# Reading a nanobody interface, one mutation at a time

The target is a two-component system response regulator from Pseudomonas, or possibly one domain of it. Proteins of this family help bacteria turn signals into responses. The binder is a nanobody, a single antibody domain that usually grips its target with three loops: CDR1, CDR2 and CDR3.

Everything here, structures and outcomes alike, comes from computation; no binding was measured in the lab.

Target sequence: MIASWESVGRIDGNVVIVEDDPTLLRITQYIVEELGAKTVTFETADQALEYLVQSSLHCCIVIADYGVPGQINGMDLVRIVREKWPSVKTLLMSGYPLLPETVPYPTVYLPKPWTVDQLLFSISRLLRPGTPDQKL

Starting nanobody: QVQLVESGGGLVRPGGSLRLSCAASGSGFDVLLFGWYRQAPGKQRELVARILDEGSINYADSVKGRFTISRDNAKNAVYLQMNSLKPEDTAVYYCNALALAGGLYSYWGQGTQVTVSS

Here is the predicted structure of the unmutated complex.
């Protein structure tokens, strides 16, 4: 086990989750809520962006799947978030291989499929300032 | 508030080129993203290309290598250079802008017809 629940730390704030697979959404929700987060979920990045424009001060993390429907995809969302709200941490998930240079620093990239331990480790990297470049 | 005006459409033979332009007019807004969409008769509107204010670009697979999107942030304008045009590119092309103006808003142009006729 790469990380325990205790070693990840508590999430204080809202976590935005953008995922159109209902099973993966529920698993992701469960894991981040066990770390103390409140979650706000969307099946499109467009809806998530609309929420963030109005409510980013309460959001600490955006977890986005790359391949979601809408005008923007998950990578677009992450790039906008990094630019407009740099205090909001970003985690990008993808079933497609991404070139490392296309993922905006310091976004954590988590390829699919992932295990619970891999997600927990990715979240721990988000919560610890100054550890952006570790590959999983 | 924000108005989008497209230009540059027309009739062209296969293999030809066209350049579409779209300018956003108004004040008090920041355009996060410009997009070009197209809609052929009886089909759903589909993304052709989009460009973020920081310069990131995406193309539909069907136009990669033939179309080039660019933007001029000072003019609030977006352009679509369309080369090696094919009959299947025939559609009404719409300019789209996703903008911050006290909230998040999506604006659409009236559309410009592109016809590629063999």
């Amino acid at each position: 086990m790469i990380a325990s629940w205790e070693s990840v730390g508590r999430i204080d704030g809202n976590v935005v989750i953008v995922e159109d697979d209902p099973t993966l959404l529920r698993i992701t929700q469960y894991i981040v809520e066990e770390l103390g987060a409140k979650t706000v979920t969307f099946e499109t990045a467009d809806q998530a962006l609309e929420y963030l424009v109005q409510s980013s001060l309460h959001c600490c993390i955006v977890i986005a799947d790359y391949g979601v429907p809408g005008q923007i995809n998950g990578m677009d969302l992450v790039r906008i978030v990094r630019e407009k709200w740099p205090s909001v941490k970003t985690l990008l998930m993808s079933g497609y291989p991404l070139l490392p240079e296309t993922v905006p620093y310091p976004t954590v990239y988590l390829p699919k499929p992932w295990t619970v331990d891999q997600l927990l480790f990715s979240i721990s990297r988000l919560l610890r300032p100054g550890t952006p470049d570790q590959k999983l | 508030q924000v108005q989008l005006v497209e230009s540059g459409g027309g009739l062209v033979r296969p293999g030809g080129s066209l350049r579409l332009s779209c300018a956003a007019s108004g004040s008090g807004f920041d355009v996060l993203l410009f997009g070009w969409y197209r809609q052929a008769p009886g089909k759903q509107r589909e993304l052709v290309a989009r460009i973020l204010d920081e310069g990131s670009i995406n193309y539909a697979d069907s136009v990669k290598g033939r179309f080039t999107i660019s933007r001029d942030n000072a003019k609030n304008a977006v352009y679509l250079q369309m080369n090696s045009l094919k009959p299947e590119d025939t559609a009404v092309y719409y300019c789209n802008a996703l903008a911050l103006a006290g909230g998040l808003y999506s604006y659409w142009g009236q559309g410009t017809q592109v016809t590629v006729s063999s």

Residues are numbered sequentially along each chain, not by an antibody scheme. The starting design has no placement on the target that the modelling trusts, so its contacts cannot be described. It is the first template. Each trial changes the current template, and a mutation is carried forward only if the prediction improves.

## Trial 1: L to D at position 52, L to I at position 100, L to F at position 104

What happens when L52 in CDR2 becomes acidic while two CDR3 leucines, L100 and L104, become isoleucine and phenylalanine?

Prediction: affinity is lower with the three mutations together, and the template stays as it was. Neither version has a trustworthy placement, so there are no contacts to explain the loss, and no single mutation can be blamed.

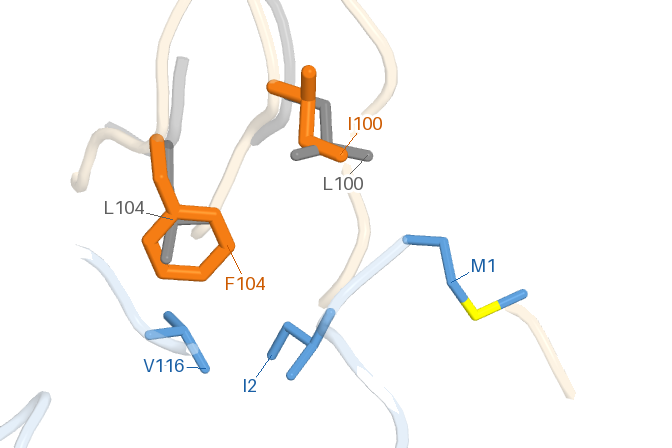
The mutations L104F and L100I, with the old binder laid onto the new pose: old side chains gray, new ones orange, and target residues M1, I2 and V116 blue. Each close-up shows one of several predicted models, with close polar atoms joined by dashes; the discussion ignores those that don't recur across predictions.

## Trial 2: D to Q at position 53

D53 sits in CDR2. What if its negative charge gives way to a neutral, polar glutamine?

Prediction: a large gain in affinity, and Q53 joins the template. The nanobody now has a describable pose, in which Q53 lightly touches the target's E83 and K84. A likely reason is charge: glutamine is polar without bringing a negative group close to E83.

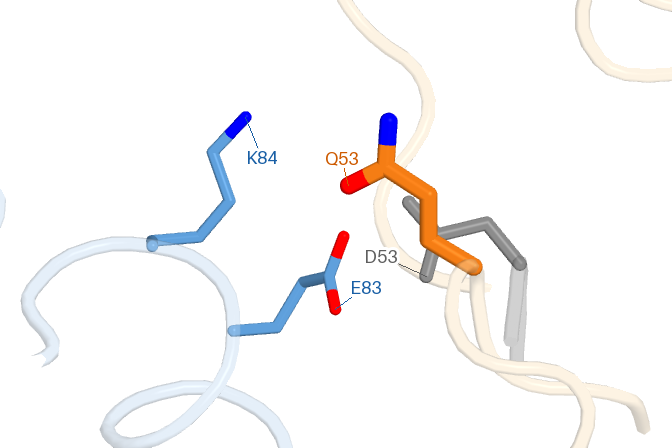
The mutation D53Q beside target residues E83 and K84.

## Trial 3: E to D at position 54

Next door in CDR2, E54 can be swapped for aspartate, which has the same charge on a shorter side chain. Does the length matter?

Prediction: affinity is far lower, so E54 stays. In the template, E54 lies against the target's R79 and forms a salt bridge with it; with D54, the confident placement disappears. The charge is unchanged, so the shorter reach may be what fails in this setting.

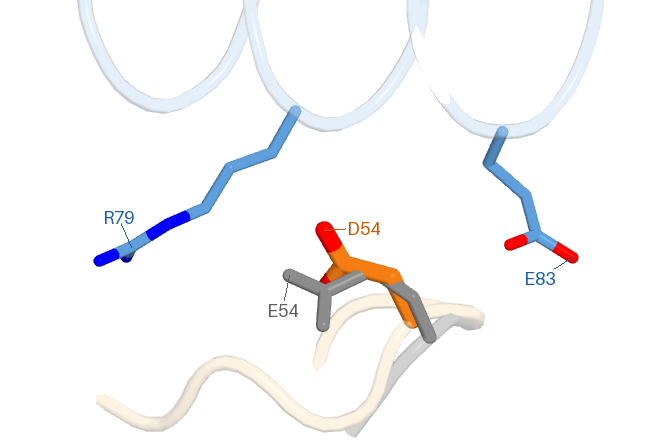
The mutation E54D, laid onto the earlier design's pose, near target residues R79 and E83.

## Trial 4: S to W at position 56

S56 is a small residue in CDR2. What does a large aromatic tryptophan do in its place?

Prediction: affinity is essentially unchanged, and the template keeps S56. Serine hydrogen-bonds to the target's R79 and rests against it. W56 gives up that bond but covers both R79 and T102, while E54 loses its salt bridge with R79. The added aromatic surface may roughly offset the lost polar contacts.

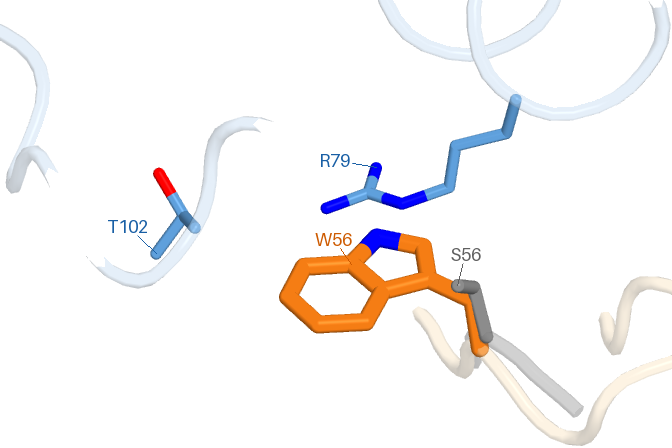
The mutation S56W with target residues R79 and T102.

## Trial 5: L to M at position 32, R to H at position 50, L to W at position 98

This trial touches all three loops: L32 in CDR1, R50 in CDR2 and L98 in CDR3. Can they change together?

Prediction: the combined effect is negative, and none of the three is kept. The nanobody settles in a different pose. R50 had bonded to the backbone of the target's Q71 and formed a salt bridge with D76; H50 instead lies against V53 and W85. M32 trades K84 for Q71. W98 gains contacts with R79, I80 and E83, including a hydrogen bond to E83, where L98 had only grazed L49, Q71 and I72. Losing arginine's firm positive charge near D76 may contribute, but the trial cannot separate the three.

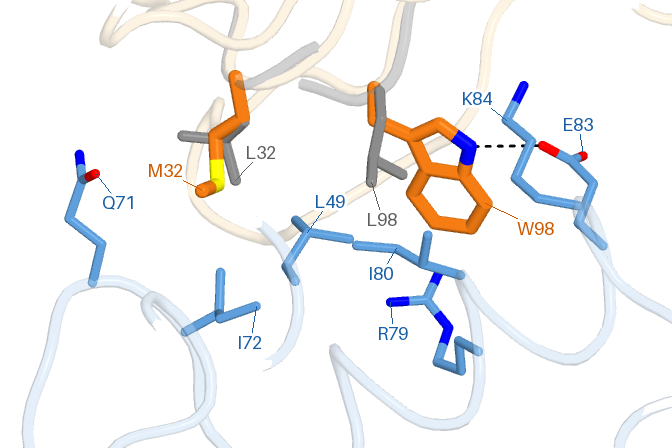
The mutations L98W and L32M, with the old binder laid onto the new pose, near target residues L49, Q71, I72, R79, I80, E83 and K84.

## Trial 6: S to F at position 56

Position 56 comes up again, this time with phenylalanine: aromatic, but smaller than tryptophan. How does it compare with serine?

Prediction: affinity is higher, and F56 enters the template. The hydrogen bond from S56 to R79 goes, but F56 packs against both M75 and R79 of the target. L52 loses its contact with D76 along the way. The greasy ring probably suits M75 better than a small polar serine does.

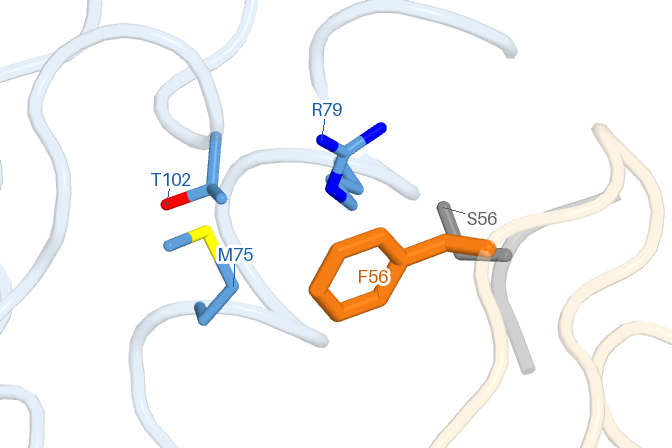
The mutation S56F with target residues M75, R79 and T102.

## Trial 7: N to L at position 96

N96 lies in CDR3. Could a leucine of similar size, but without the polar group, stand in for it?

Prediction: a severe loss, so N96 stays. Asparagine hydrogen-bonds to the target's Q71. Leucine cannot make such a bond with its side chain, and the model no longer finds a reliable placement. The missing polar partner for Q71 is the likely reason.

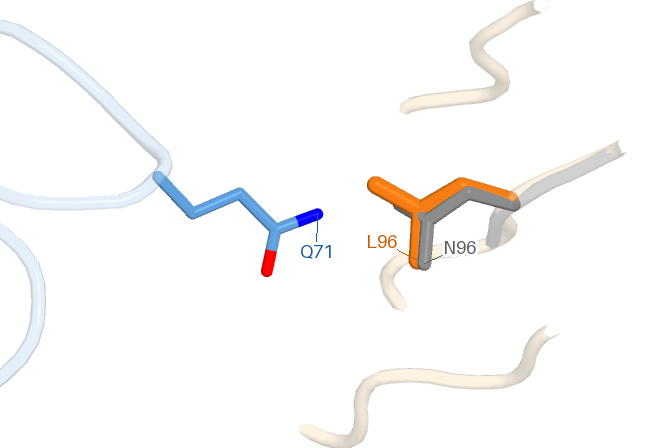
The mutation N96L, laid onto the earlier design's pose, near target residue Q71.

## Trial 8: F to R at position 56

What if the new F56 in CDR2 becomes a long, positively charged arginine?

Prediction: affinity drops steeply, and the template holds on to F56. The phenylalanine's packing on M75 and R79 is replaced by no dependable pose at all. A positive charge facing the target's own R79 would be expected to repel it.

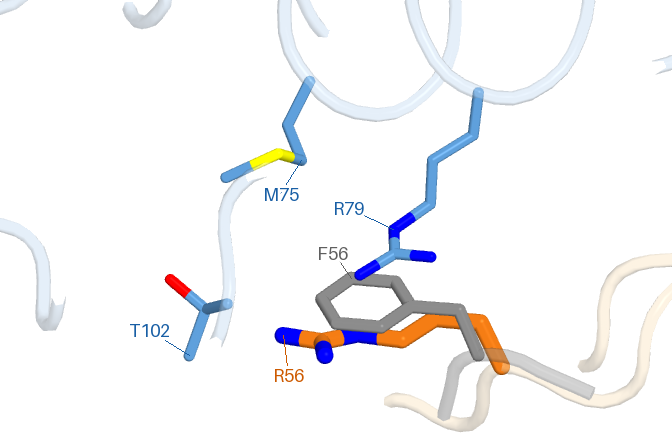
The mutation F56R with target residues M75, R79 and T102.

## Trial 9: N to F at position 58

N58 is at the far end of CDR2. Would a second aromatic residue there help?

Prediction: a loss in affinity, and N58 remains. Asparagine only brushes the target's D76, while F58 finds no steady contact. Nearby, E54 loses its salt bridge with R79 and comes close to the like-charged E83, and F56 lets go of M75. A bulky, greasy ring is probably a poor match for the acidic D76.

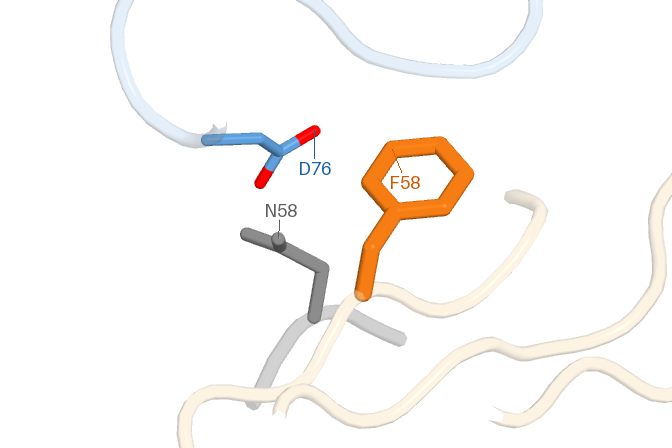
The mutation N58F near target residue D76.

## Trial 10: E to D at position 54

This is the same swap as in trial 3, but the template now carries F56 instead of S56. Does the neighbor change the answer?

Prediction: this time the effect is positive, and D54 is carried forward. D54 keeps the salt bridge with the target's R79 and also packs against it, while L52 regains contact with D76. Since F56 is the only difference between the two templates, the shorter acid seems to depend on the company it keeps.

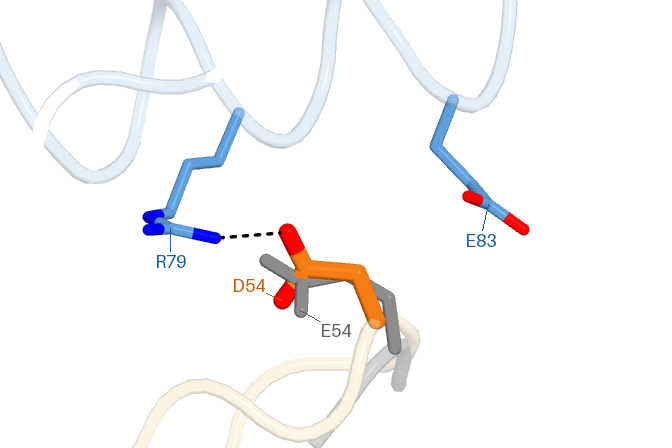
The mutation E54D with target residues R79 and E83.

## Trial 11: L to I at position 104

L104 sits in CDR3. Is isoleucine, equally greasy but branched differently, a safe substitute?

Prediction: affinity is much lower, and L104 stays. Leucine packs on the target's L49 and E50; with isoleucine the pose shifts, and I104 meets W114 instead. Because the two residues are similarly hydrophobic, shape is the likelier culprit.

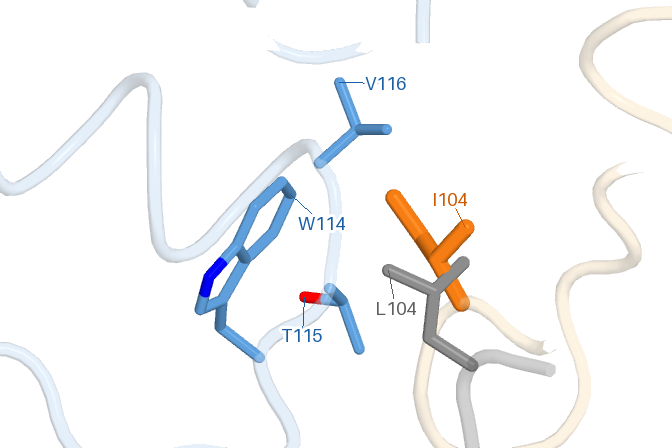
The mutation L104I, with the old binder laid onto the new pose, near target residues W114, T115 and V116.

## Trial 12: Q to D at position 53

What happens if Q53 in CDR2 goes back to the original aspartate, now that its surroundings have changed?

Prediction: affinity falls, so Q53 is retained. D53 does gain a salt bridge with the target's K84, where Q53 had only light contacts with E83 and K84. S106 also picks up a hydrogen bond to Q71. But D54 now crowds the like-charged E83, and L52 loses I80. Extra negative charge near E83 may cost more than the new salt bridge returns.

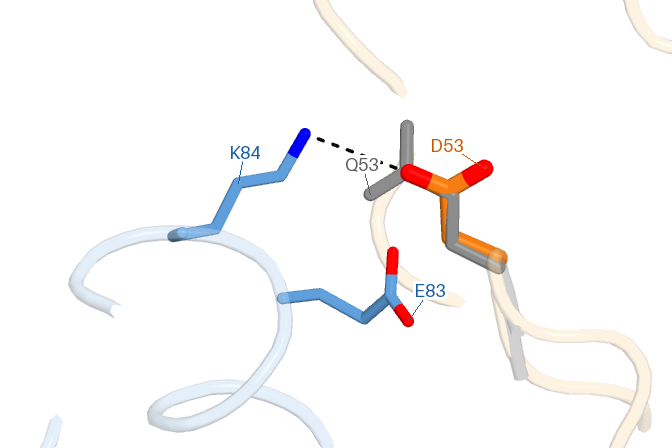
The mutation Q53D between target residues E83 and K84.

## Trial 13: S to A at position 106

S106 is in CDR3. Does its small polar group matter, or will alanine do?

Prediction: the mutation lowers affinity, and S106 stays. Both residues merely graze the target's Q71, and the only other change is that L52 loses I80. These contacts explain little, though alanine's lack of a polar group beside Q71 may play a part.

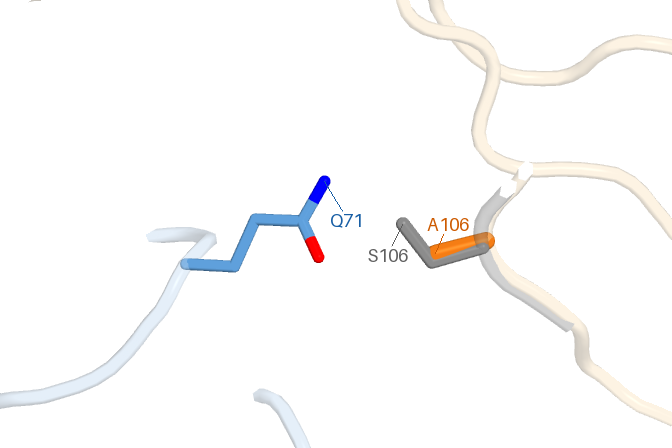
The mutation S106A near target residue Q71.

## Trial 14: D to H at position 30

D30 is an acidic residue in CDR1. Can histidine replace it?

Prediction: a large loss, leaving D30 in place. Aspartate forms a salt bridge with the target's K84, which H30 only skims, and F56 loses M75 as well. Histidine has no negative charge to offer a lysine, which probably accounts for much of the drop.

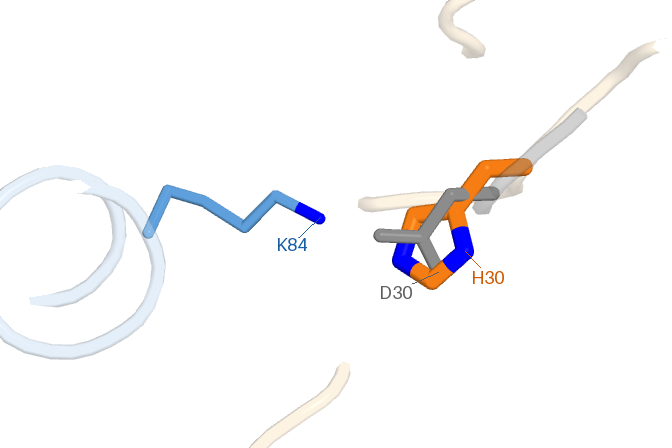
The mutation D30H near target residue K84.

## Trial 15: R to K at position 50, L to M at position 104, S to N at position 106

One CDR2 and two CDR3 residues change at once, each to a chemically related one. Do they work as a set?

Prediction: affinity is higher, and all three enter the template. K50 keeps the salt bridge with the target's D76 and adds a hydrogen bond to the backbone of Q71. M104 still covers L49 and E50 and now reaches V53. N106 hydrogen-bonds to Q71, which S106 only grazed. L52 loses I80, evidently a tolerable cost here. Better-matched contacts may explain the gain, but it belongs to the set.

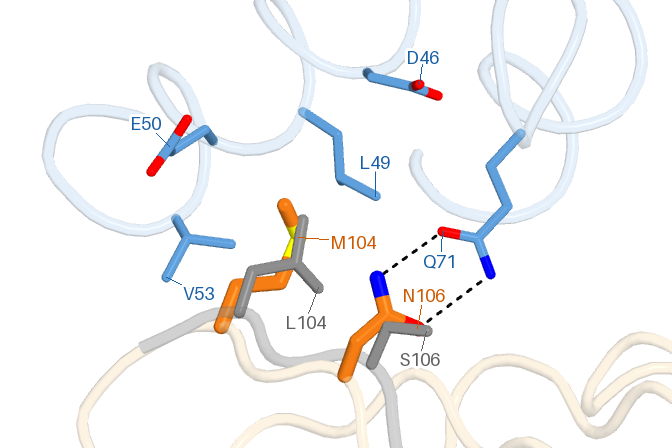
The mutations L104M and S106N with target residues D46, L49, E50, V53 and Q71.

## Trial 16: L to F at position 52

L52 sits in the middle of CDR2. Is there room for a larger, aromatic side chain?

Prediction: affinity is far lower, and L52 stays. Leucine packs on the target's D76 and R79; with phenylalanine, no credible pose remains. The ring's extra bulk is a plausible reason.

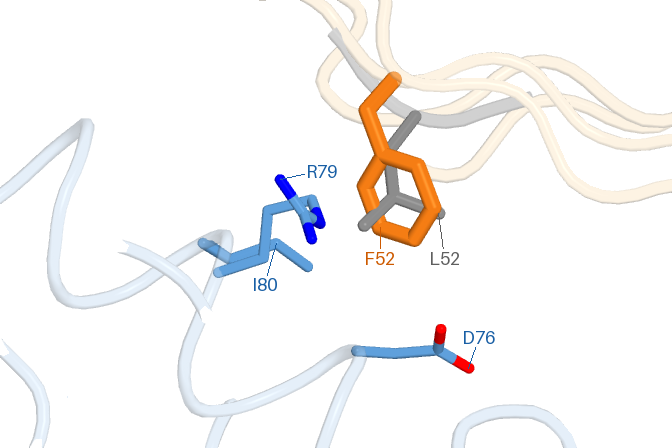
The mutation L52F with target residues D76, R79 and I80.

## The final design

The best design is the template from trial 15, with predicted affinity far above that of the start and a confident modelled interface.

Final nanobody: QVQLVESGGGLVRPGGSLRLSCAASGSGFDVLLFGWYRQAPGKQRELVAKILQDGFINYADSVKGRFTISRDNAKNAVYLQMNSLKPEDTAVYYCNALALAGGMYNYWGQGTQVTVSS

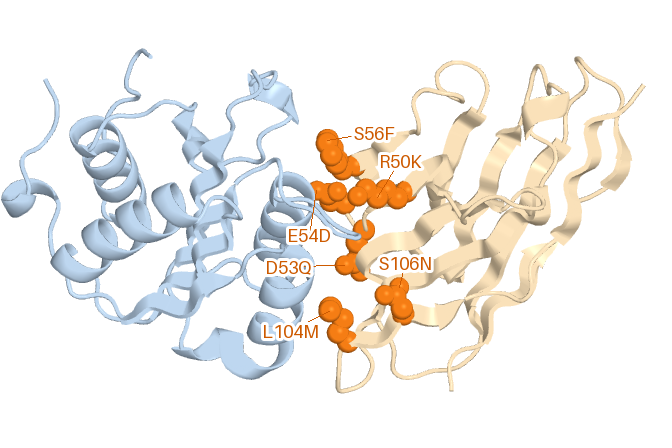
The whole final complex, with the target pale blue, the binder pale orange, and the side chains that differ from the start shown as orange spheres.

## What this target wants from a binder

The modelled site is a patch of charged residues with greasy ones among them, and the predictions favor a binder that answers each in kind.

CDR2 carries much of the interface. Position 50 appears to want a positive side chain for D76; lysine does well, though only as part of a set. Position 52 favors leucine over bulkier phenylalanine. Position 53 favors neutral, polar glutamine over aspartate, which sits too near E83. Position 54 needs an acid for R79, and aspartate pays off only once F56 is present. Position 56 favors phenylalanine for M75 and R79, with arginine the one to avoid. Position 58 is better left as asparagine than made aromatic.

In CDR1, D30 should stay acidic to pair with K84. In CDR3, N96 should stay polar for Q71. Position 104 wants a flexible, greasy side chain: leucine works, methionine does well within its set, and isoleucine does not. Position 106 favors a polar residue over alanine, with asparagine promising but not tested alone. L32 and L100 also touch the target, but they were only changed alongside others, so their own preferences remain open.